Biochemist: The target is profilin from Carpediemonas membranifera, and the binder is an antibody Fv, numbered sequentially along each chain.

Target: MSWQEYVDVQLLSTGTLRHAAILGHAGDVWATSNGFNIDQAEIAKIIKGHDDFSILQTGGLTLNGMKYTFIRGDDKTLYMKKLTNGVFLRKTQQAIIVGVHDDQQVPEPAALTVAKLGDYLESVGY

Starting design: VH: QVQLVQSGAEVKKPGSSVKVSCKASGGTISLLTISWVRQAPGQGLEWMGWIFPVIGATNYAQKFQGRVIITADESSNTAYMELNSLKSEDTAVYYCAKLHEDFPESPREDIIAYFDIWGQGTMVTVSS VL: DIVLTQTPLSLPVSLGDQASISCRSSQSLVYSDGKSYVHWYLQKPGQSPKLLIYKTSERFSGVPDRFSGSGSGTDFTLKISRVEAEDLGVYFCSQVFSLSSVTFGAGTKLELK

Modelled complex:
Amino acid sequence: MSWQEYVDVQLLSTGTLRHAAILGHAGDVWATSNGFNIDQAEIAKIIKGHDDFSILQTGGLTLNGMKYTFIRGDDKTLYMKKLTNGVFLRKTQQAIIVGVHDDQQVPEPAALTVAKLGDYLESVGY
Amino acid sequence: QVQLVQSGAEVKKPGSSVKVSCKASGGTISLLTISWVRQAPGQGLEWMGWIFPVIGATNYAQKFQGRVIITADESSNTAYMELNSLKSEDTAVYYCAKLHEDFPESPREDIIAYFDIWGQGTMVTVSS
Amino acid sequence: DIVLTQTPLSLPVSLGDQASISCRSSQSLVYSDGKSYVHWYLQKPGQSPKLLIYKTSERFSGVPDRFSGSGSGTDFTLKISRVEAEDLGVYFCSQVFSLSSVTFGAGTKLELK
Repeated sequence: MSWQEYVDVQLLSTGTLRHAAILGHAGDVWATSNGFNIDQAEIAKIIKGHDDFSILQTGGLTLNGMKYTFIRGDDKTLYMKKLTNGVFLRKTQQAIIVGVHDDQQVPEPAALTVAKLGDYLESVGY
Repeated sequence: QVQLVQSGAEVKKPGSSVKVSCKASGGTISLLTISWVRQAPGQGLEWMGWIFPVIGATNYAQKFQGRVIITADESSNTAYMELNSLKSEDTAVYYCAKLHEDFPESPREDIIAYFDIWGQGTMVTVSS
Repeated sequence: DIVLTQTPLSLPVSLGDQASISCRSSQSLVYSDGKSYVHWYLQKPGQSPKLLIYKTSERFSGVPDRFSGSGSGTDFTLKISRVEAEDLGVYFCSQVFSLSSVTFGAGTKLELK
């Protein structure tokens, strides 16, 4: 089973996310949903933003051509928003789970999906 | 050690539905991927689908899409498989099985999965 | 779907015989690590299937060393060096190359002559 199947079959099948991706801490894309492209500069900013929220608070984050504004974060999860679109970014030991919702999804189930998968990957050393 | 215990045998009429339960012990159902596999009399094994209760993800074999519903209930530590619009060819033993995910040391590589624990099976007989 | 073809479908033996069961996949099962993976289950009479060999060659806990698995690409083999009475039953190979497509071989019945 590939990480692409983890995105397409596990994350997207929940219906809580419009797009999803799994990134490595080295700035590599393990998997991303169809039509959701994240470049190296964007990944680097996500990684730095988890360590220092001020980077995201002052400059926002562009993902897949949409600029998101920082809303909230903790040591594991960041939430950023553009109108009814939002992105949850959950950091684990080896990965970053990216979950995007739009106006067809409710933010709370999207947050739970990303958070619960993050907790699961932590439990298996990822 | 995780164990899976299933509900008892059922006799059903064509056109009705059946809901088979699979209770986990020695582990928490929400952390297990539970798959359903059936075996018609004298036949081989046929995968029906799975649920990953952590995030509520489900996937169904194409043959059963639209007829099967797989769910899990954390409070009772139980997974369920419901099969609708029963036909005589649905007469089978229905197994739940735990799909083990073997995560590689190199995190970018593929995850290997296999069934490590099986329930005892539930006979469902569909007859008029 | 990935079709797994087992041969033979029936394998009559005497106790102490060597037995060999083949599993052939309709497509290559080479994973990103360059290795190939099938899994073997034994279903004894009146019982549910139980894991015997995983990841092609790894014996599950409690499985005797007379069981061995091998193979790559499309061709996989289960061998029993000396058949014992407790080994009788139906052997299934299985693959989970994709979570959307889980398949089993039709089974090989290991039975006394």

How does it sit?

Structural biologist: VH CDR-H2 lies against helical target residues, including V9, Q10, K116 and Y120. CDR-H3 reaches the target's N-terminus, W30 and Y126, while VL CDR-L3 meets M1, E5 and Q10. Every structure here is computed, and every effect on binding is a model's judgment of the interface rather than a measurement.

Biochemist: What does VH F103W do in CDR-H3?

Structural biologist: Predicted affinity is lower. F103 nestles among target W3, Y120, L121, V124 and Y126. Tryptophan keeps these and adds Y6, but VH I111 loses target W3, so the bigger ring may crowd its neighbors. The starting design remains the working design.

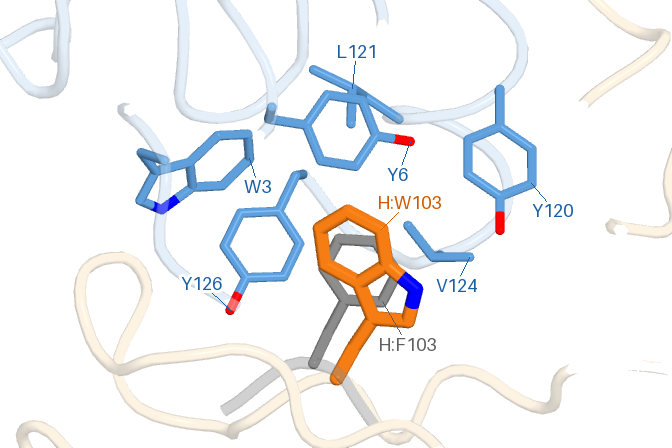
VH F103W beside target W3, Y6, Y120, L121, V124 and Y126, with the old side chain gray, the new one orange and the target blue. The close-ups each come from a single predicted structure, whose polar contacts are dashed; a bond that most other predictions lack is treated as absent in the text.

Biochemist: And VL L99I, in CDR-L3?

Structural biologist: That mutant scores above the start and becomes the working design. Leucine touches target M1 and Q10; isoleucine keeps M1 and trades Q10 for V9, plausibly a better nonpolar partner. VH E109 also gains a backbone hydrogen bond to target W3.

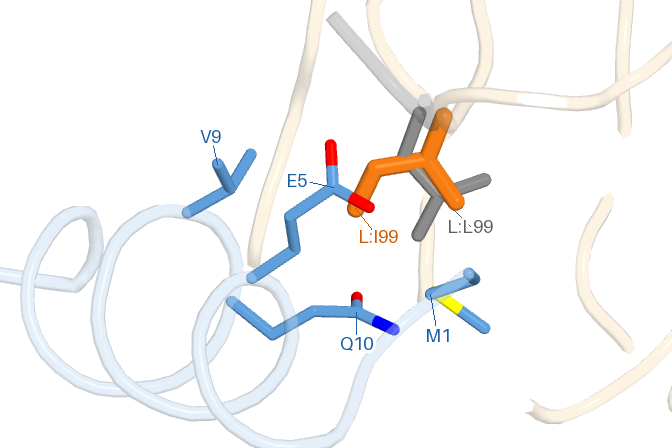
VL L99I with target M1, E5, V9 and Q10.

Biochemist: What about VH N59Y, in CDR-H2?

Structural biologist: It is superior by the score, so it joins VL L99I in the working design. Both side chains touch only target V9. An aromatic ring may cover valine better than an amide does, but the contacts alone don't explain the gain.

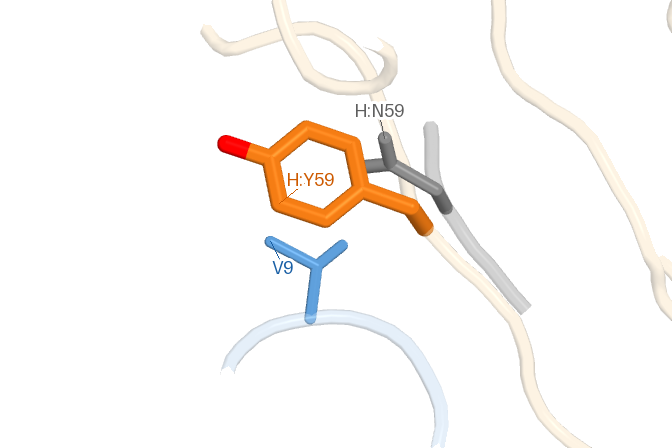
VH N59Y with target V9.

Biochemist: How does VH I55Q fare in the same loop?

Structural biologist: Predicted affinity is far lower, and I55 stays. Isoleucine lies among target Q10, L11, T14, T113, K116 and L117, whereas glutamine retains only T113. A polar amide probably suits this leucine-lined pocket poorly. Nearby, VH F52 loses target Y120.

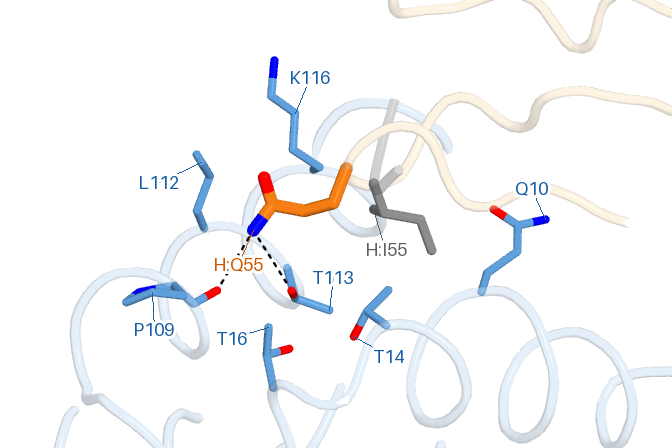
VH I55Q with target Q10, T14, T16, P109, L112, T113 and K116.

Biochemist: What happens with VH F52I, also in CDR-H2?

Structural biologist: It scores far below the working design. The phenyl ring rests against target Q10 and Y120, but isoleucine only grazes V9 and Q10. VH I55 also loses both target leucines, suggesting that the ring helps seat the loop.

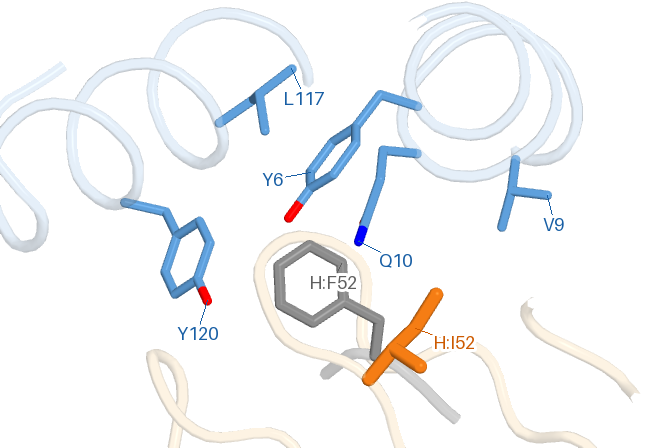
VH F52I with target Y6, V9, Q10, L117 and Y120.

Biochemist: And VH I55V?

Structural biologist: By the score, it is far inferior. Valine is just one carbon shorter, yet it gives up all of isoleucine's partners and touches target L112 instead. Taken with glutamine, this suggests that the pocket needs isoleucine's reach as well as its nonpolar character.

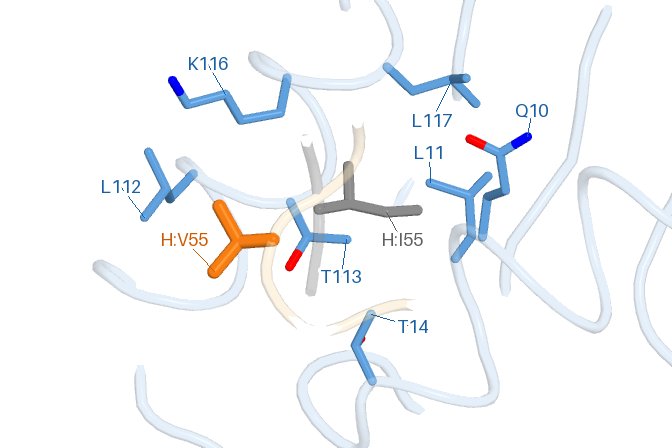
VH I55V with target Q10, L11, T14, L112, T113, K116 and L117.

Biochemist: Back in CDR-H3, what does VH R108M do?

Structural biologist: Predicted affinity is lower, so the working design stands. Arginine forms a salt bridge with target D28, hydrogen-bonds to the V29 backbone and leans on W30. Methionine touches D28 and W30 but makes neither polar interaction, and VH E109 loses its bond to target W3. The mutant may be keeping a long side chain's bulk without arginine's compensations.

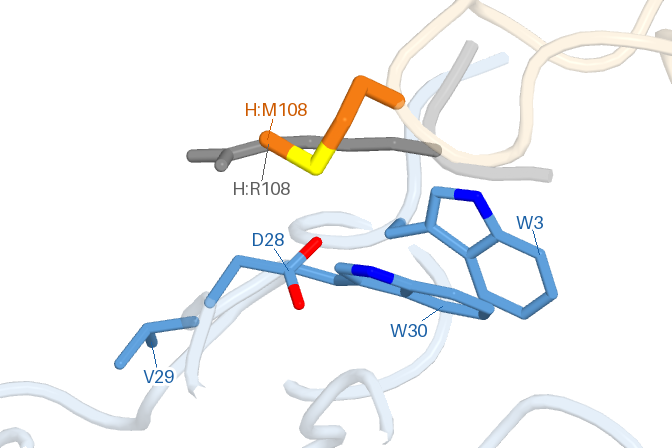
VH R108M with target W3, D28, V29 and W30.

Biochemist: How about VH F52Y?

Structural biologist: This scores far below the working design. Tyrosine keeps target Q10 but loses Y120, and VH W50 loses target V9, both as with F52I. Aromaticity alone seems insufficient; the added hydroxyl may not fit.

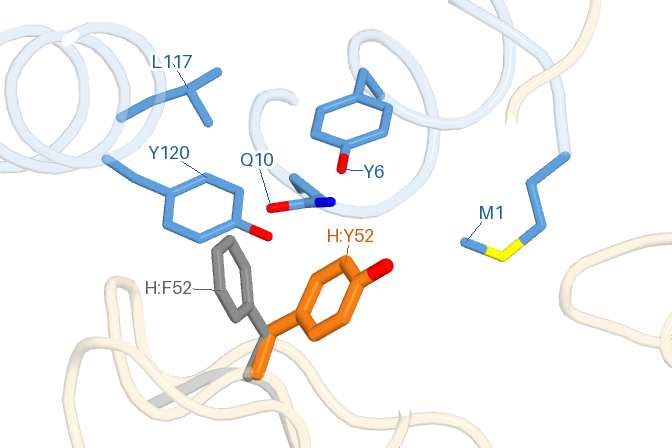
VH F52Y with target M1, Y6, Q10, L117 and Y120.

Biochemist: What comes of VH E101F, in CDR-H3?

Structural biologist: A far lower predicted affinity, so E101 remains. Glutamate touches target M1 and Y6 and hydrogen-bonds to Y120. Phenylalanine cannot make that bond and retains only M1, while VH F103 loses target L121. Despite the surrounding rings, this spot appears to need a hydrogen-bond acceptor.

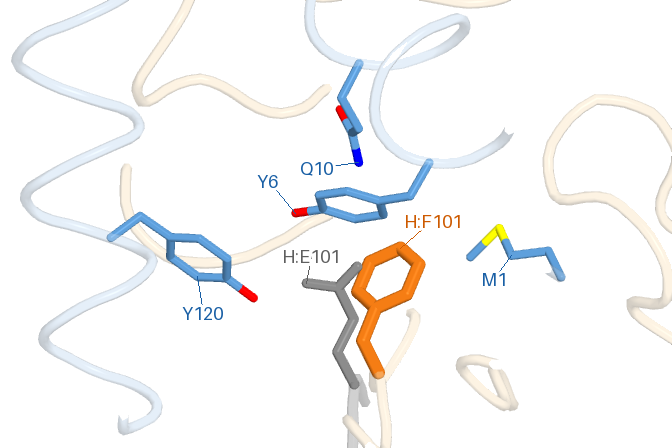
VH E101F with target M1, Y6, Q10 and Y120.

Biochemist: And VH A57L, in CDR-H2?

Structural biologist: It is far inferior by the score. Alanine sits against target Q10, whereas leucine meets V9. VH W50, F52 and I55 lose target V9, Y120 and L11, respectively, so the added bulk probably displaces the loop.

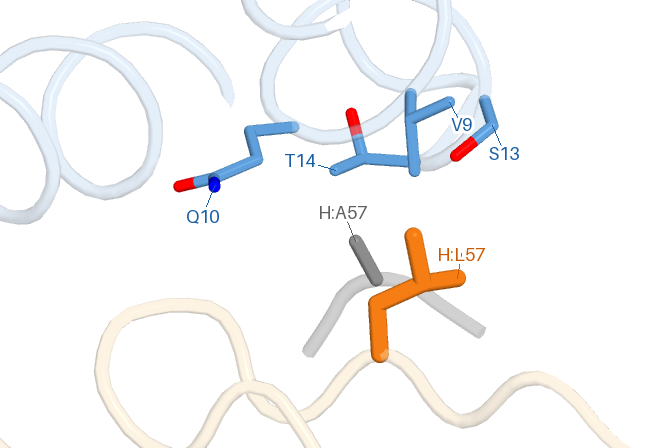
VH A57L with target V9, Q10, S13 and T14.

Biochemist: What does VH R108G give?

Structural biologist: Predicted affinity is higher, and the substitution enters the working design. Glycine gives up the bonds to target D28 and V29 and only brushes W3, W30 and Y126. VH P107 also loses its backbone bond to target W3 and its contact with Y126. These losses don't explain the gain. Perhaps glycine, unlike methionine, lets the loop adopt a more comfortable shape.

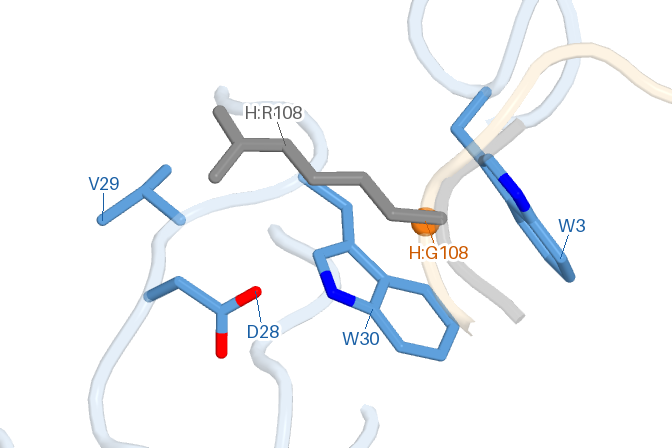
VH R108G with target W3, D28, V29 and W30.

Biochemist: From there, what about VH G108S?

Structural biologist: Serine scores below glycine, which stays. It rests more fully against target W30 and restores those P107 interactions, so more contact need not mean a better score. Glycine's backbone freedom could account for its lead over all three alternatives, though that is an inference.

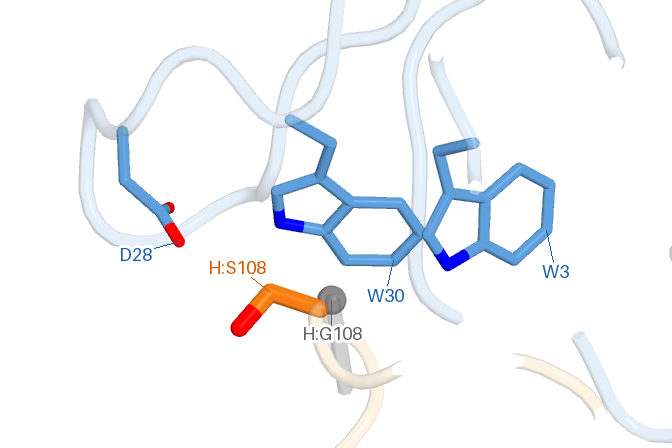
VH G108S with target W3, D28 and W30.

Biochemist: How does VH L31I fare, in CDR-H1?

Structural biologist: Predicted affinity is about the same, and L31 is kept. Either side chain just skims target Y120, so branching probably matters little at this edge.

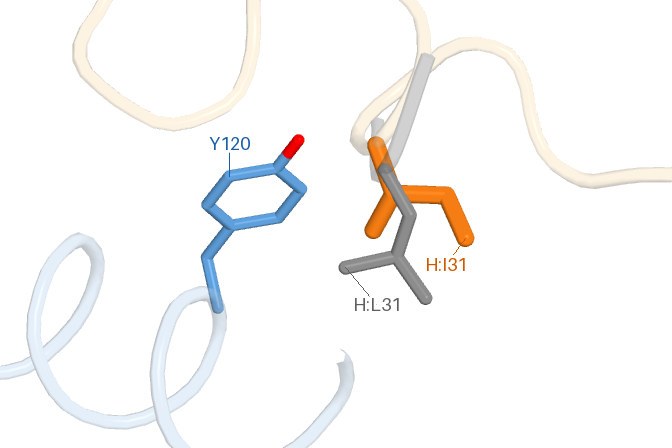
VH L31I with target Y120.

Biochemist: And VH I111D, in CDR-H3?

Structural biologist: It scores far below the working design. Isoleucine lies against target M1, W3 and Y6, with a backbone-to-backbone hydrogen bond to M1. Aspartate keeps that bond and adds bonds to the M1 backbone and Y6, but loses W3. VH W50 also loses target V9 and Q10. The new bonds probably cannot repay burying a charge in this hydrophobic patch.

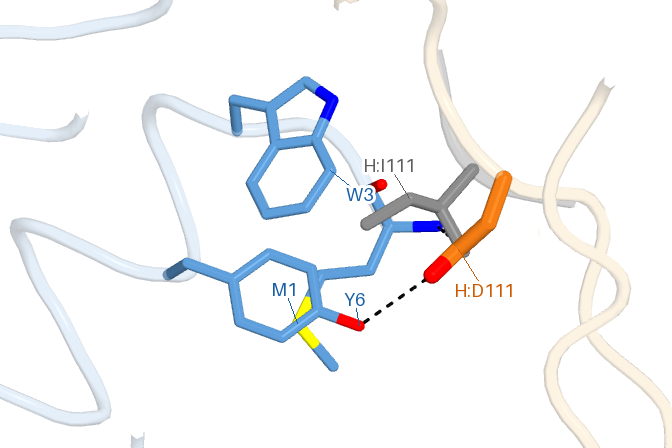
VH I111D with target M1, W3 and Y6.

Biochemist: Which design comes out best overall?

Structural biologist: The one carrying VH N59Y/R108G and VL L99I. It scores far above the start, and its interface is confidently predicted, although Y59 is no longer among its contacts.

Final design: VH: QVQLVQSGAEVKKPGSSVKVSCKASGGTISLLTISWVRQAPGQGLEWMGWIFPVIGATYYAQKFQGRVIITADESSNTAYMELNSLKSEDTAVYYCAKLHEDFPESPGEDIIAYFDIWGQGTMVTVSS VL: DIVLTQTPLSLPVSLGDQASISCRSSQSLVYSDGKSYVHWYLQKPGQSPKLLIYKTSERFSGVPDRFSGSGSGTDFTLKISRVEAEDLGVYFCSQVFSISSVTFGAGTKLELK

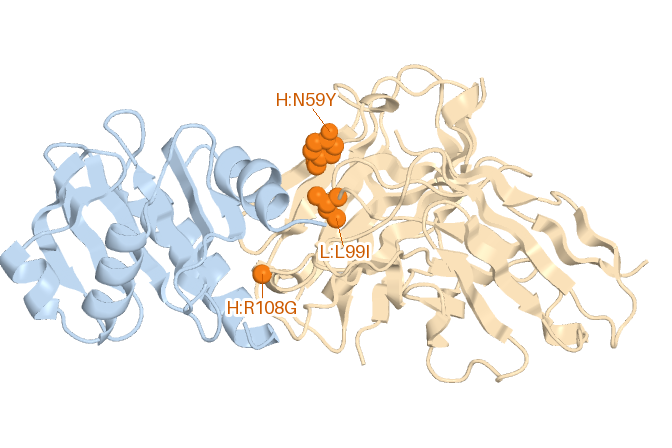
The whole final complex, with the target pale blue, the binder pale orange and side chains that differ from the start as orange spheres.

Biochemist: So what does this target want from a binder?

Structural biologist: The predictions favor closely fitted nonpolar side chains: VH I55 by target L11 and L117, VH F52 against Q10 and Y120, VH F103 among W3, L121, V124 and Y126, and VH I111 against M1, W3 and Y6. They also favor an acceptor for target Y120, supplied by VH E101, a small residue at VH 57, glycine at VH 108, tyrosine over asparagine at VH 59, and isoleucine over leucine at VL 99.

They argue against polar substitutions at VH 55 or 111, shortening VH 55, replacing the phenyl ring at VH 52, putting one at VH 101, and adding bulk at VH 57 or 103. The salt bridge to target D28 appears dispensable when glycine takes arginine's place.